The surface this nanobody covers on its target, a polyketide synthase sequence, is mostly helical, with a patch of nonpolar and aromatic side chains beside an acidic stretch that runs into a loop.

Target: MTTDAPTIESWLMGRVVAYGKVDAGTFDAATPLADLGLDSVYALTLCGDIEDEFDLDVDPTIVWDHPTIGELAEGISERLAAA

Starting nanobody: QVQLVESGGGLVQAGGSLRLSCAASGLTDGLYFLAWFRRAPGKEREFVAAIRVSKGSTYYADSVKGRFTISRDHAKNTVSLQMNSLRPEDTAVYYCAAIYKYRDDGQRWKITPLYWGQGTRVTVSA

Structure prediction before any mutation:
């Protein structure tokens, strides 16, 4: 899997659809995560999904500190580059 | 059936310590996180701490980092929260949670049920 921000963004959008709160094509990377139904429980789930997919050890606060999919993808990309 | 029972809450003065315990029973395959959340009067439930079950990795809200420690006793199926240097803003009902993750046939992840305990009250007086 590539680790650039656009690739991570596409993966994140797929995860959000898989969680079942929104349909594909009804949101974009700039839509606030709060509008996509991502509460603190889903933040923990997404954190674990990120760990599994990218082999990263991430703190759940990454999800709260990056309030859109686009910002979150950039945050993940930065952590991968620093590893 | 998954059941979670919290204990260890009480009244404590600021600067004091408490240790919360959560006895878990009926846990099944697919357990992803064991976690503590809290609800202060008039506020929504917020994250406190979690353990990633498969790796043992621990996670903390910024407001509790360095003061709270989550731990798990694999043999007893318990999860504990050691709370040190308590502050009045830590006053809340604390809930234990079990969070599961499943895959479907299409290799998509689905969010599956989470289970909550009844809560244990912690009051920190000034």
């Amino acid at each position: 899997m590539t680790t650039d921000a656009p690739t991570i963004e596409s993966w994140l959008m797929g995860r959000v659809v898989a969680y079942g709160k929104v349909d594909a094509g009804t949101f974009d990377a700039a839509t606030p995560l709060a509008d996509l139904g991502l509460d603190s429980v889903y933040a923990l789930t997404l954190c674990g999904d990120i760990e599994d997919e990218f082999d990263l050890d991430v703190d759940p606060t990454i999800v709260w500190d990056h309030p859109t999919i686009g910002e979150l993808a950039e945050g993940i990309s930065e952590r991968l580059a620093a590893a | 059936q998954v059941q979670l029972v919290e204990s260890g809450g009480g009244l404590v003065q600021a600067g004091g310590s408490l240790r919360l315990s959560c006895a878990a029973s009926g846990l099944t395959d697919g357990l992803y996180f064991l976690a503590w959340f809290r609800r202060a009067p008039g506020k929504e439930r917020e994250f406190v701490a979690a353990i990633r079950v498969s790796k043992g990795s621990t996670y903390y809200a910024d407001s509790v980092k360095g003061r709270f420690t989550i731990s798990r006793d694999h043999a007893k199926n318990t999860v504990s929260l050691q709370m040190n240097s308590l502050r009045p803003e830590d006053t809340a009902v604390y809930y234990c949670a079990a969070i599961y993750k499943y895959r479907d046939d299409g290799q998509r992840w689905k969010i599956t049920p989470l289970y909550w305990g009844q809560g244990t009250r912690v009051t920190v007086s000034a």

Residues are numbered sequentially along each chain, not by an antibody scheme. All structures and binding changes here are computed rather than measured.

At the start, binder F33, F37, F47 and A50 surround target L44, while binder R52, K65 and K101 form salt bridges with the acidic stretch. Each mutant is made from the working design, the best sequence so far.

Let's begin with Y59->N in CDR2, which leaves predicted binding about the same. The tyrosine hydrogen-bonds to target E51 and rests against D59 and P60. Asparagine keeps only the P60 contact, suggesting that the others contribute little.

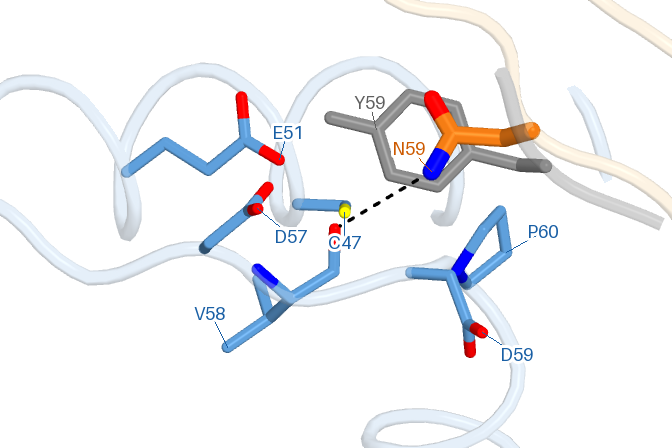
Y59->N near target E51, D59 and P60, with the old side chain gray, the new one orange and target residues blue. These views use one predicted model apiece and draw its polar contacts as dashes; only those that persist from model to model count as bonds in the text.

Following I111->F in CDR3, the modelled complex is about equally stable. The ring meets target Y19, Y42 and T45 just as isoleucine does, so the extra bulk finds no new partner. Isoleucine stays.

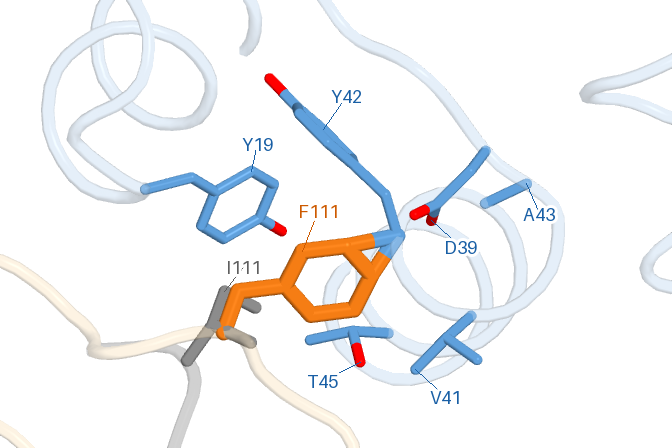
I111->F near target Y19, Y42 and T45.

F33->R in CDR1 is predicted to reduce affinity. Phenylalanine lies against target L44, a nonpolar neighbor that probably suits a charged group poorly. The arginine cannot be placed reliably, so its contacts are unknown.

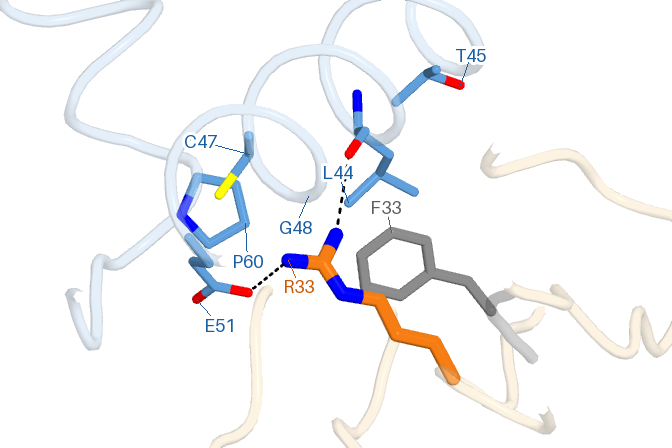
F33->R near target L44 and G48.

The Y59->F mutant is expected to associate about as readily as the working design. Its geometry is uncertain, but phenylalanine lacks the hydroxyl that bonds to target E51, again suggesting that this bond is dispensable.

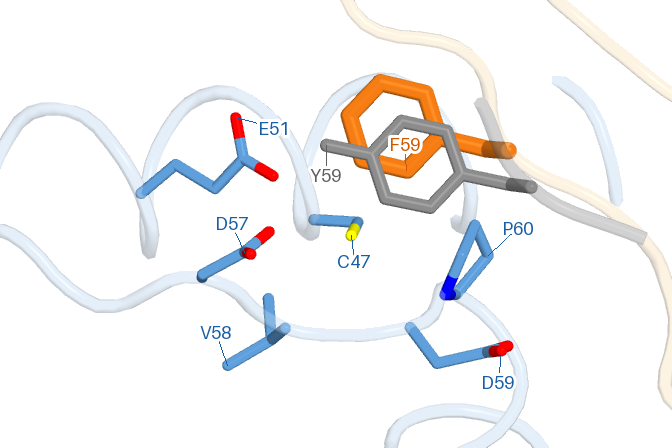
Y59->F near target E51, D59 and P60.

With K110->D in CDR3, the nanobody is predicted to bind more tightly, and this becomes the working design. Lysine only grazes target A18, and aspartate only grazes Y42. Elsewhere, binder Y32 gains a hydrogen bond to target D52, while binder K101 loses its salt bridge to D49. These contacts do not clearly explain the gain.

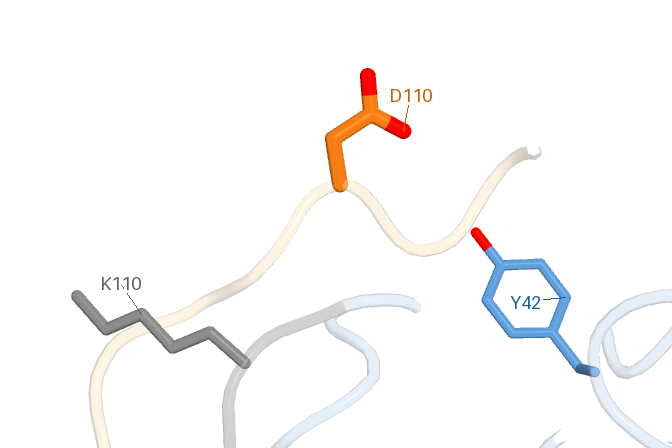
K110->D near target Y42, with the old binder overlaid on the new pose.

Now take Y59->K, which helps predicted binding and is carried forward. Where tyrosine offers target E51 a hydrogen bond, lysine forms salt bridges with both E51 and D57, bonds to the V58 backbone and touches C47 and P60. Since asparagine and phenylalanine bring no gain, the likely advantage is a positive charge on a long, flexible arm. Binder Y60 and D62 also pick up contacts with target D59 and T61.

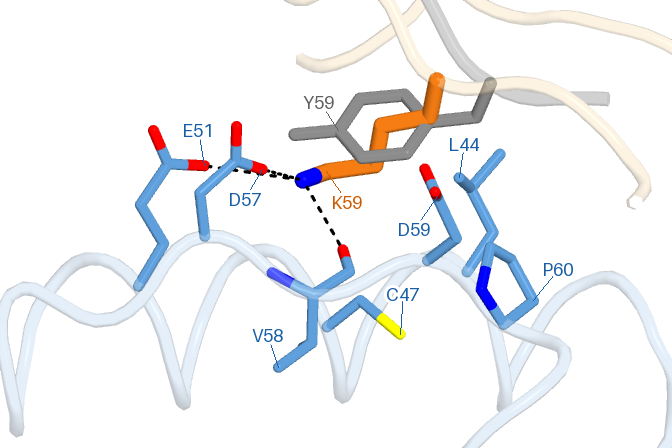
Y59->K near target E51, D57 and V58.

Following Y32->V in CDR1, the computed complex is less stable. Tyrosine lies across target T45 and G48 and hydrogen-bonds to D49, whereas valine makes no lasting contact. A glycine leaves open space on a helix, and valine is probably too short to fill it.

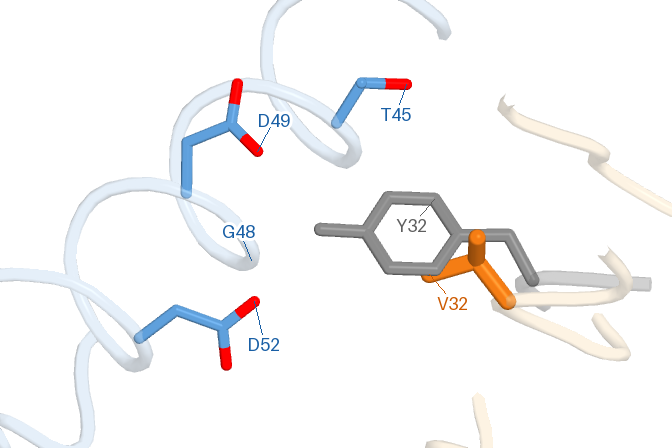
Y32->V near target T45, G48 and D49.

Y32->R/I111->V is predicted to roughly preserve affinity and is not kept. Arginine still reaches target G48 and forms salt bridges with D49 and D52, while valine gives up isoleucine's contacts with target Y42 and T45. A gain may offset a loss, but the two effects cannot be separated.

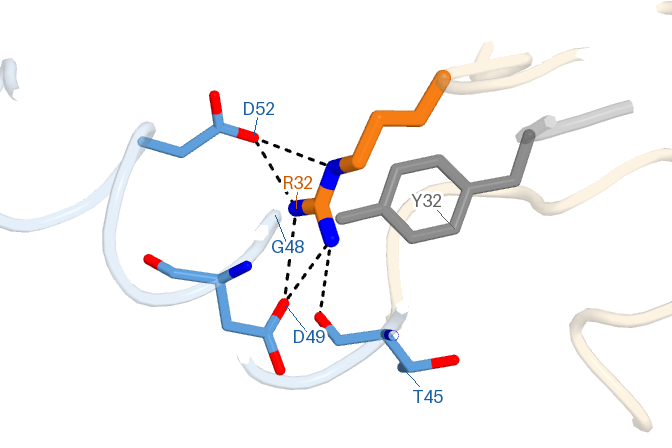
Y32->R near target G48, D49 and D52.

The F33->T/S57->K mutant is expected to associate less readily than the working design. Phenylalanine covers target L44 and G48, but threonine only brushes L44. At binder position 57 in CDR2, lysine, like serine, merely skims target E51 and forms no salt bridge. Lost nonpolar packing is a plausible cause, though either substitution could be responsible.

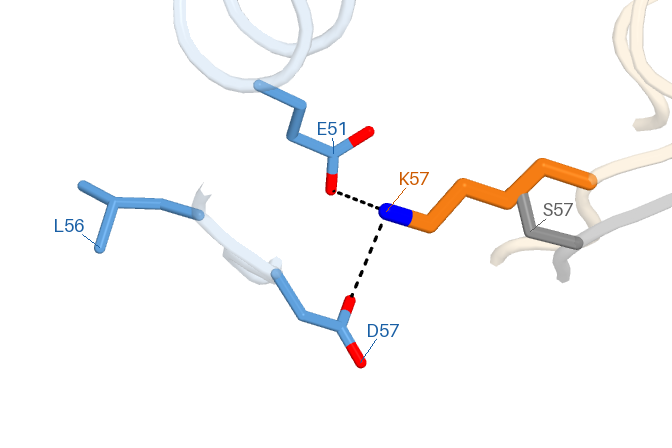
S57->K near target E51, L56 and D57.

With Y32->T, the modelled nanobody binds more loosely. Threonine has a hydroxyl but keeps none of tyrosine's contacts with target T45, G48 and D49, and new contacts between binder R52 and target G48 do not compensate. As with valine, reach seems to be what is missing.

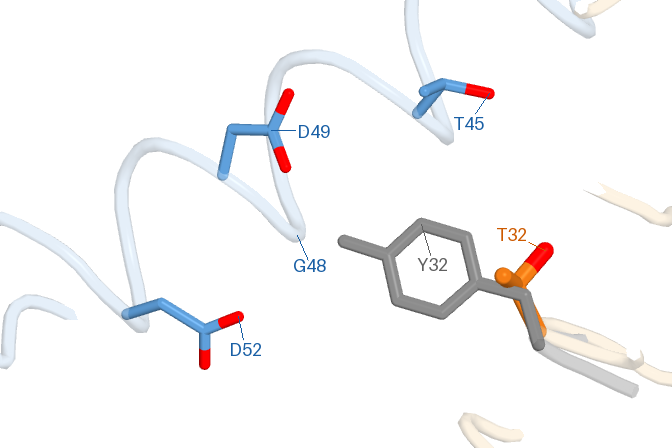
Y32->T near target T45, G48 and D49.

Consider R52->S in CDR2, which hardly changes predicted binding. Arginine's salt bridges to target E51 and D52 disappear, and serine finds no stable partner. Binder K55 gains a bridge to target D55, so neighboring positive charges may cover the loss. The working design keeps arginine.

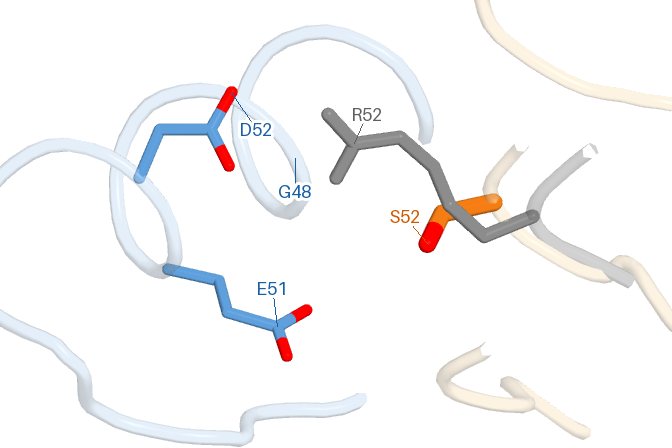
R52->S near target G48, E51 and D52.

Following Y32->R/K59->H, the predicted complex is less stable, and the nanobody shifts on the target. Arginine pairs with target E51 in place of tyrosine's contacts with T45 and D49. Histidine touches target D59 and P60 but lacks lysine's salt bridges to E51 and D57. A shorter, mostly neutral side chain at binder position 59 is a plausible cost, but neither substitution is tested alone.

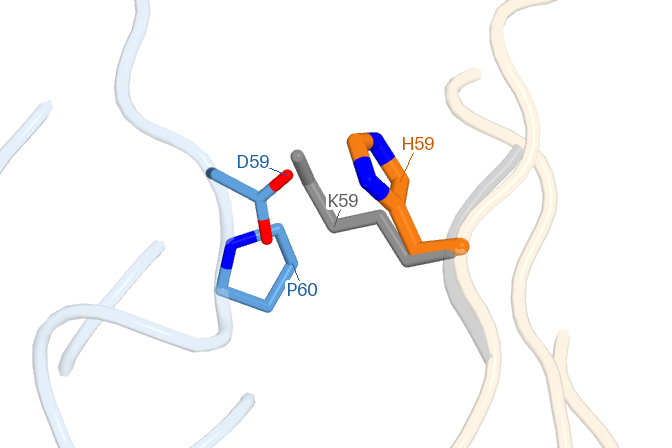
K59->H near target D59 and P60, with the old binder overlaid on the new pose.

K55->R in CDR2 is predicted to leave affinity about where it is, and lysine stays. Lysine pairs with target D52, while arginine reaches E51, D52 and D55. The extra bridges bring no clear benefit, perhaps because charged groups must shed water to pair.

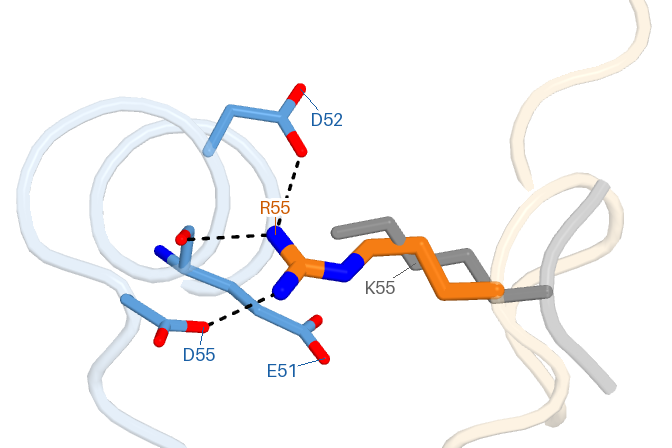
K55->R near target E51, D52 and D55.

The T112->I mutant, in CDR3, is expected to associate more readily and becomes the working design. Threonine has no lasting contact, whereas isoleucine settles against target Y19, Y42 and T45, taking over Y42 from binder I111. Burying a nonpolar side chain against two aromatic rings probably helps. Binder D110 also gains a salt bridge to target R15 and a backbone hydrogen bond to target A18, so the surrounding loop may contribute.

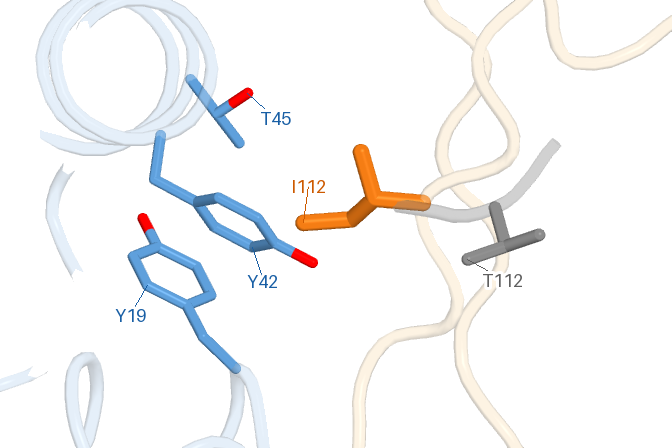
T112->I near target Y19, Y42 and T45.

With G106->Y/W109->L in CDR3, the nanobody is predicted to bind more tightly, and both substitutions are carried forward. Tryptophan only skims target V17, A18 and G20, while the smaller leucine sits against A18. Binder position 106 makes no lasting contact as either glycine or tyrosine. Leucine may fit better, or replacing glycine may stiffen the loop, and this pair cannot tell us which.

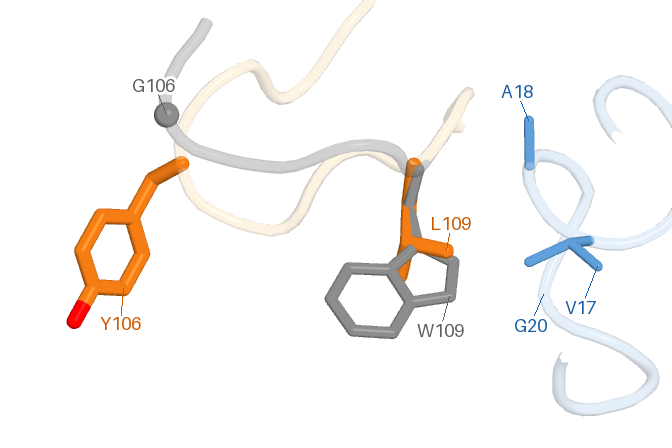
G106->Y/W109->L, shown with target V17, A18 and G20.

Let's return to K55->R on this new background, where it again makes little difference to predicted binding and is not kept. Lysine already touches target E51 and pairs with D52. Arginine adds a bond to the E51 backbone and a bridge to D55, which suggests that further polar contacts here are worth little.

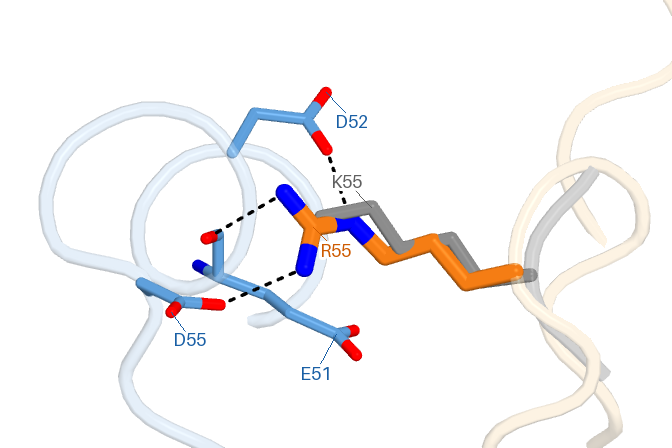
K55->R near target E51, D52 and D55.

Following I112->W, the computed complex is less stable. Tryptophan keeps isoleucine's contacts with target Y19 and T45 but trades Y42 for A18, and binder L109 loses its own hold on that alanine. The double ring is probably too bulky to sit here without disturbing its neighbors.

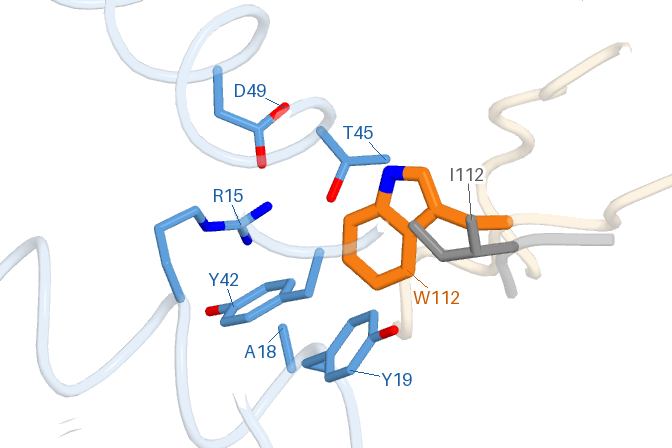
I112->W near target A18, Y19, Y42 and T45.

K59->Y, which restores the starting residue, is predicted to reduce affinity sharply. Tyrosine touches target L44 and P60 and hydrogen-bonds to E51, but lysine's salt bridges to E51 and D57 and its bond to the V58 backbone are gone. Binder Y60 also loses its backbone bond to target D59. The reversal supports the view that this spot favors a positive charge.

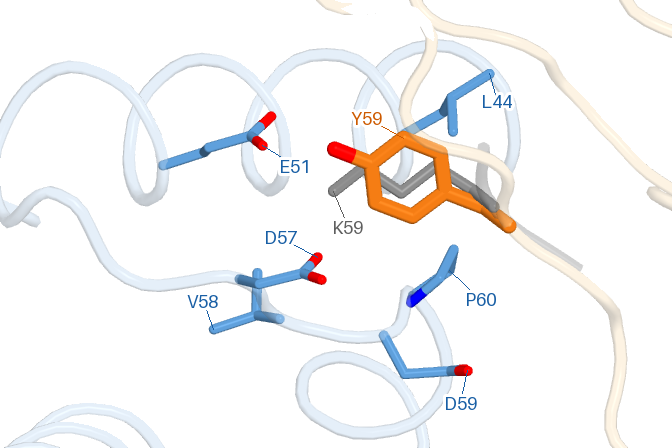
K59->Y near target L44, E51, D57 and V58.

The R108->M mutant, in CDR3, is expected to associate about as readily as the working design, so arginine stays. Both side chains only brush target A18, which probably leaves little to gain or lose.

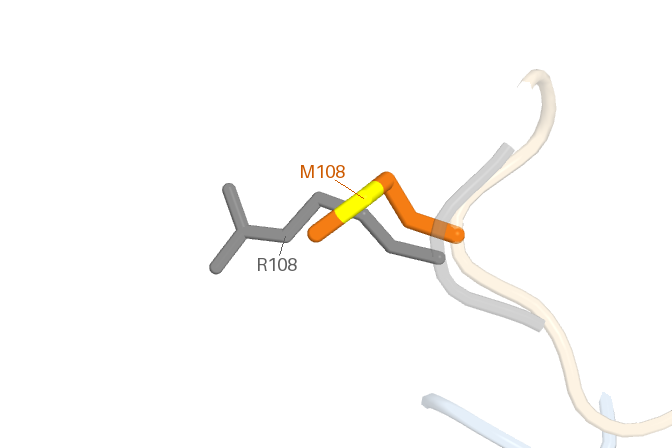
R108->M, with no target residue close enough to be drawn.

The best design overall carries Y59->K/G106->Y/W109->L/K110->D/T112->I. It is predicted to bind far better than the starting nanobody, and its interface is modelled with confidence.

Final nanobody: QVQLVESGGGLVQAGGSLRLSCAASGLTDGLYFLAWFRRAPGKEREFVAAIRVSKGSTKYADSVKGRFTISRDHAKNTVSLQMNSLRPEDTAVYYCAAIYKYRDDYQRLDIIPLYWGQGTRVTVSA

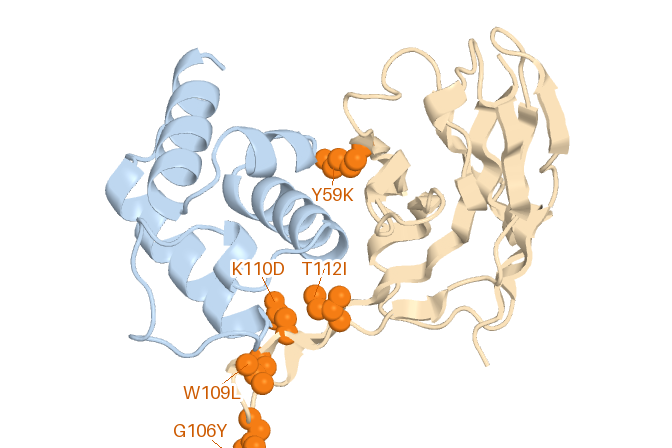
The whole final complex, with the target pale blue, the binder pale orange and the side chains that differ from the start as orange spheres.

For this target, the predictions favor nonpolar cover over the helical patch and a well-placed positive charge beside it. Binder F33, F47 and A50 surround target L44, while binder F37 and L114 cover target V41. Of these binder residues only F33 is varied, and both mutants that make it polar or charged fare worse. Binder position 32 appears to need a long side chain, such as tyrosine, that reaches over target G48 to D49. In CDR3, the predictions favor a medium-sized nonpolar residue at 112 against target Y19, Y42 and T45, aspartate at 110 near target R15, and binder Y106 and L109 as a pair.

The clearest charge preference is for lysine at binder position 59, bridging target E51 and D57. Salt bridges seem to matter less at binder positions 52 and 55, where removing or adding them changes little. The predictions argue against giving up the charge at binder position 59, shortening 32, stripping the nonpolar ring from 33 or crowding 112 with tryptophan.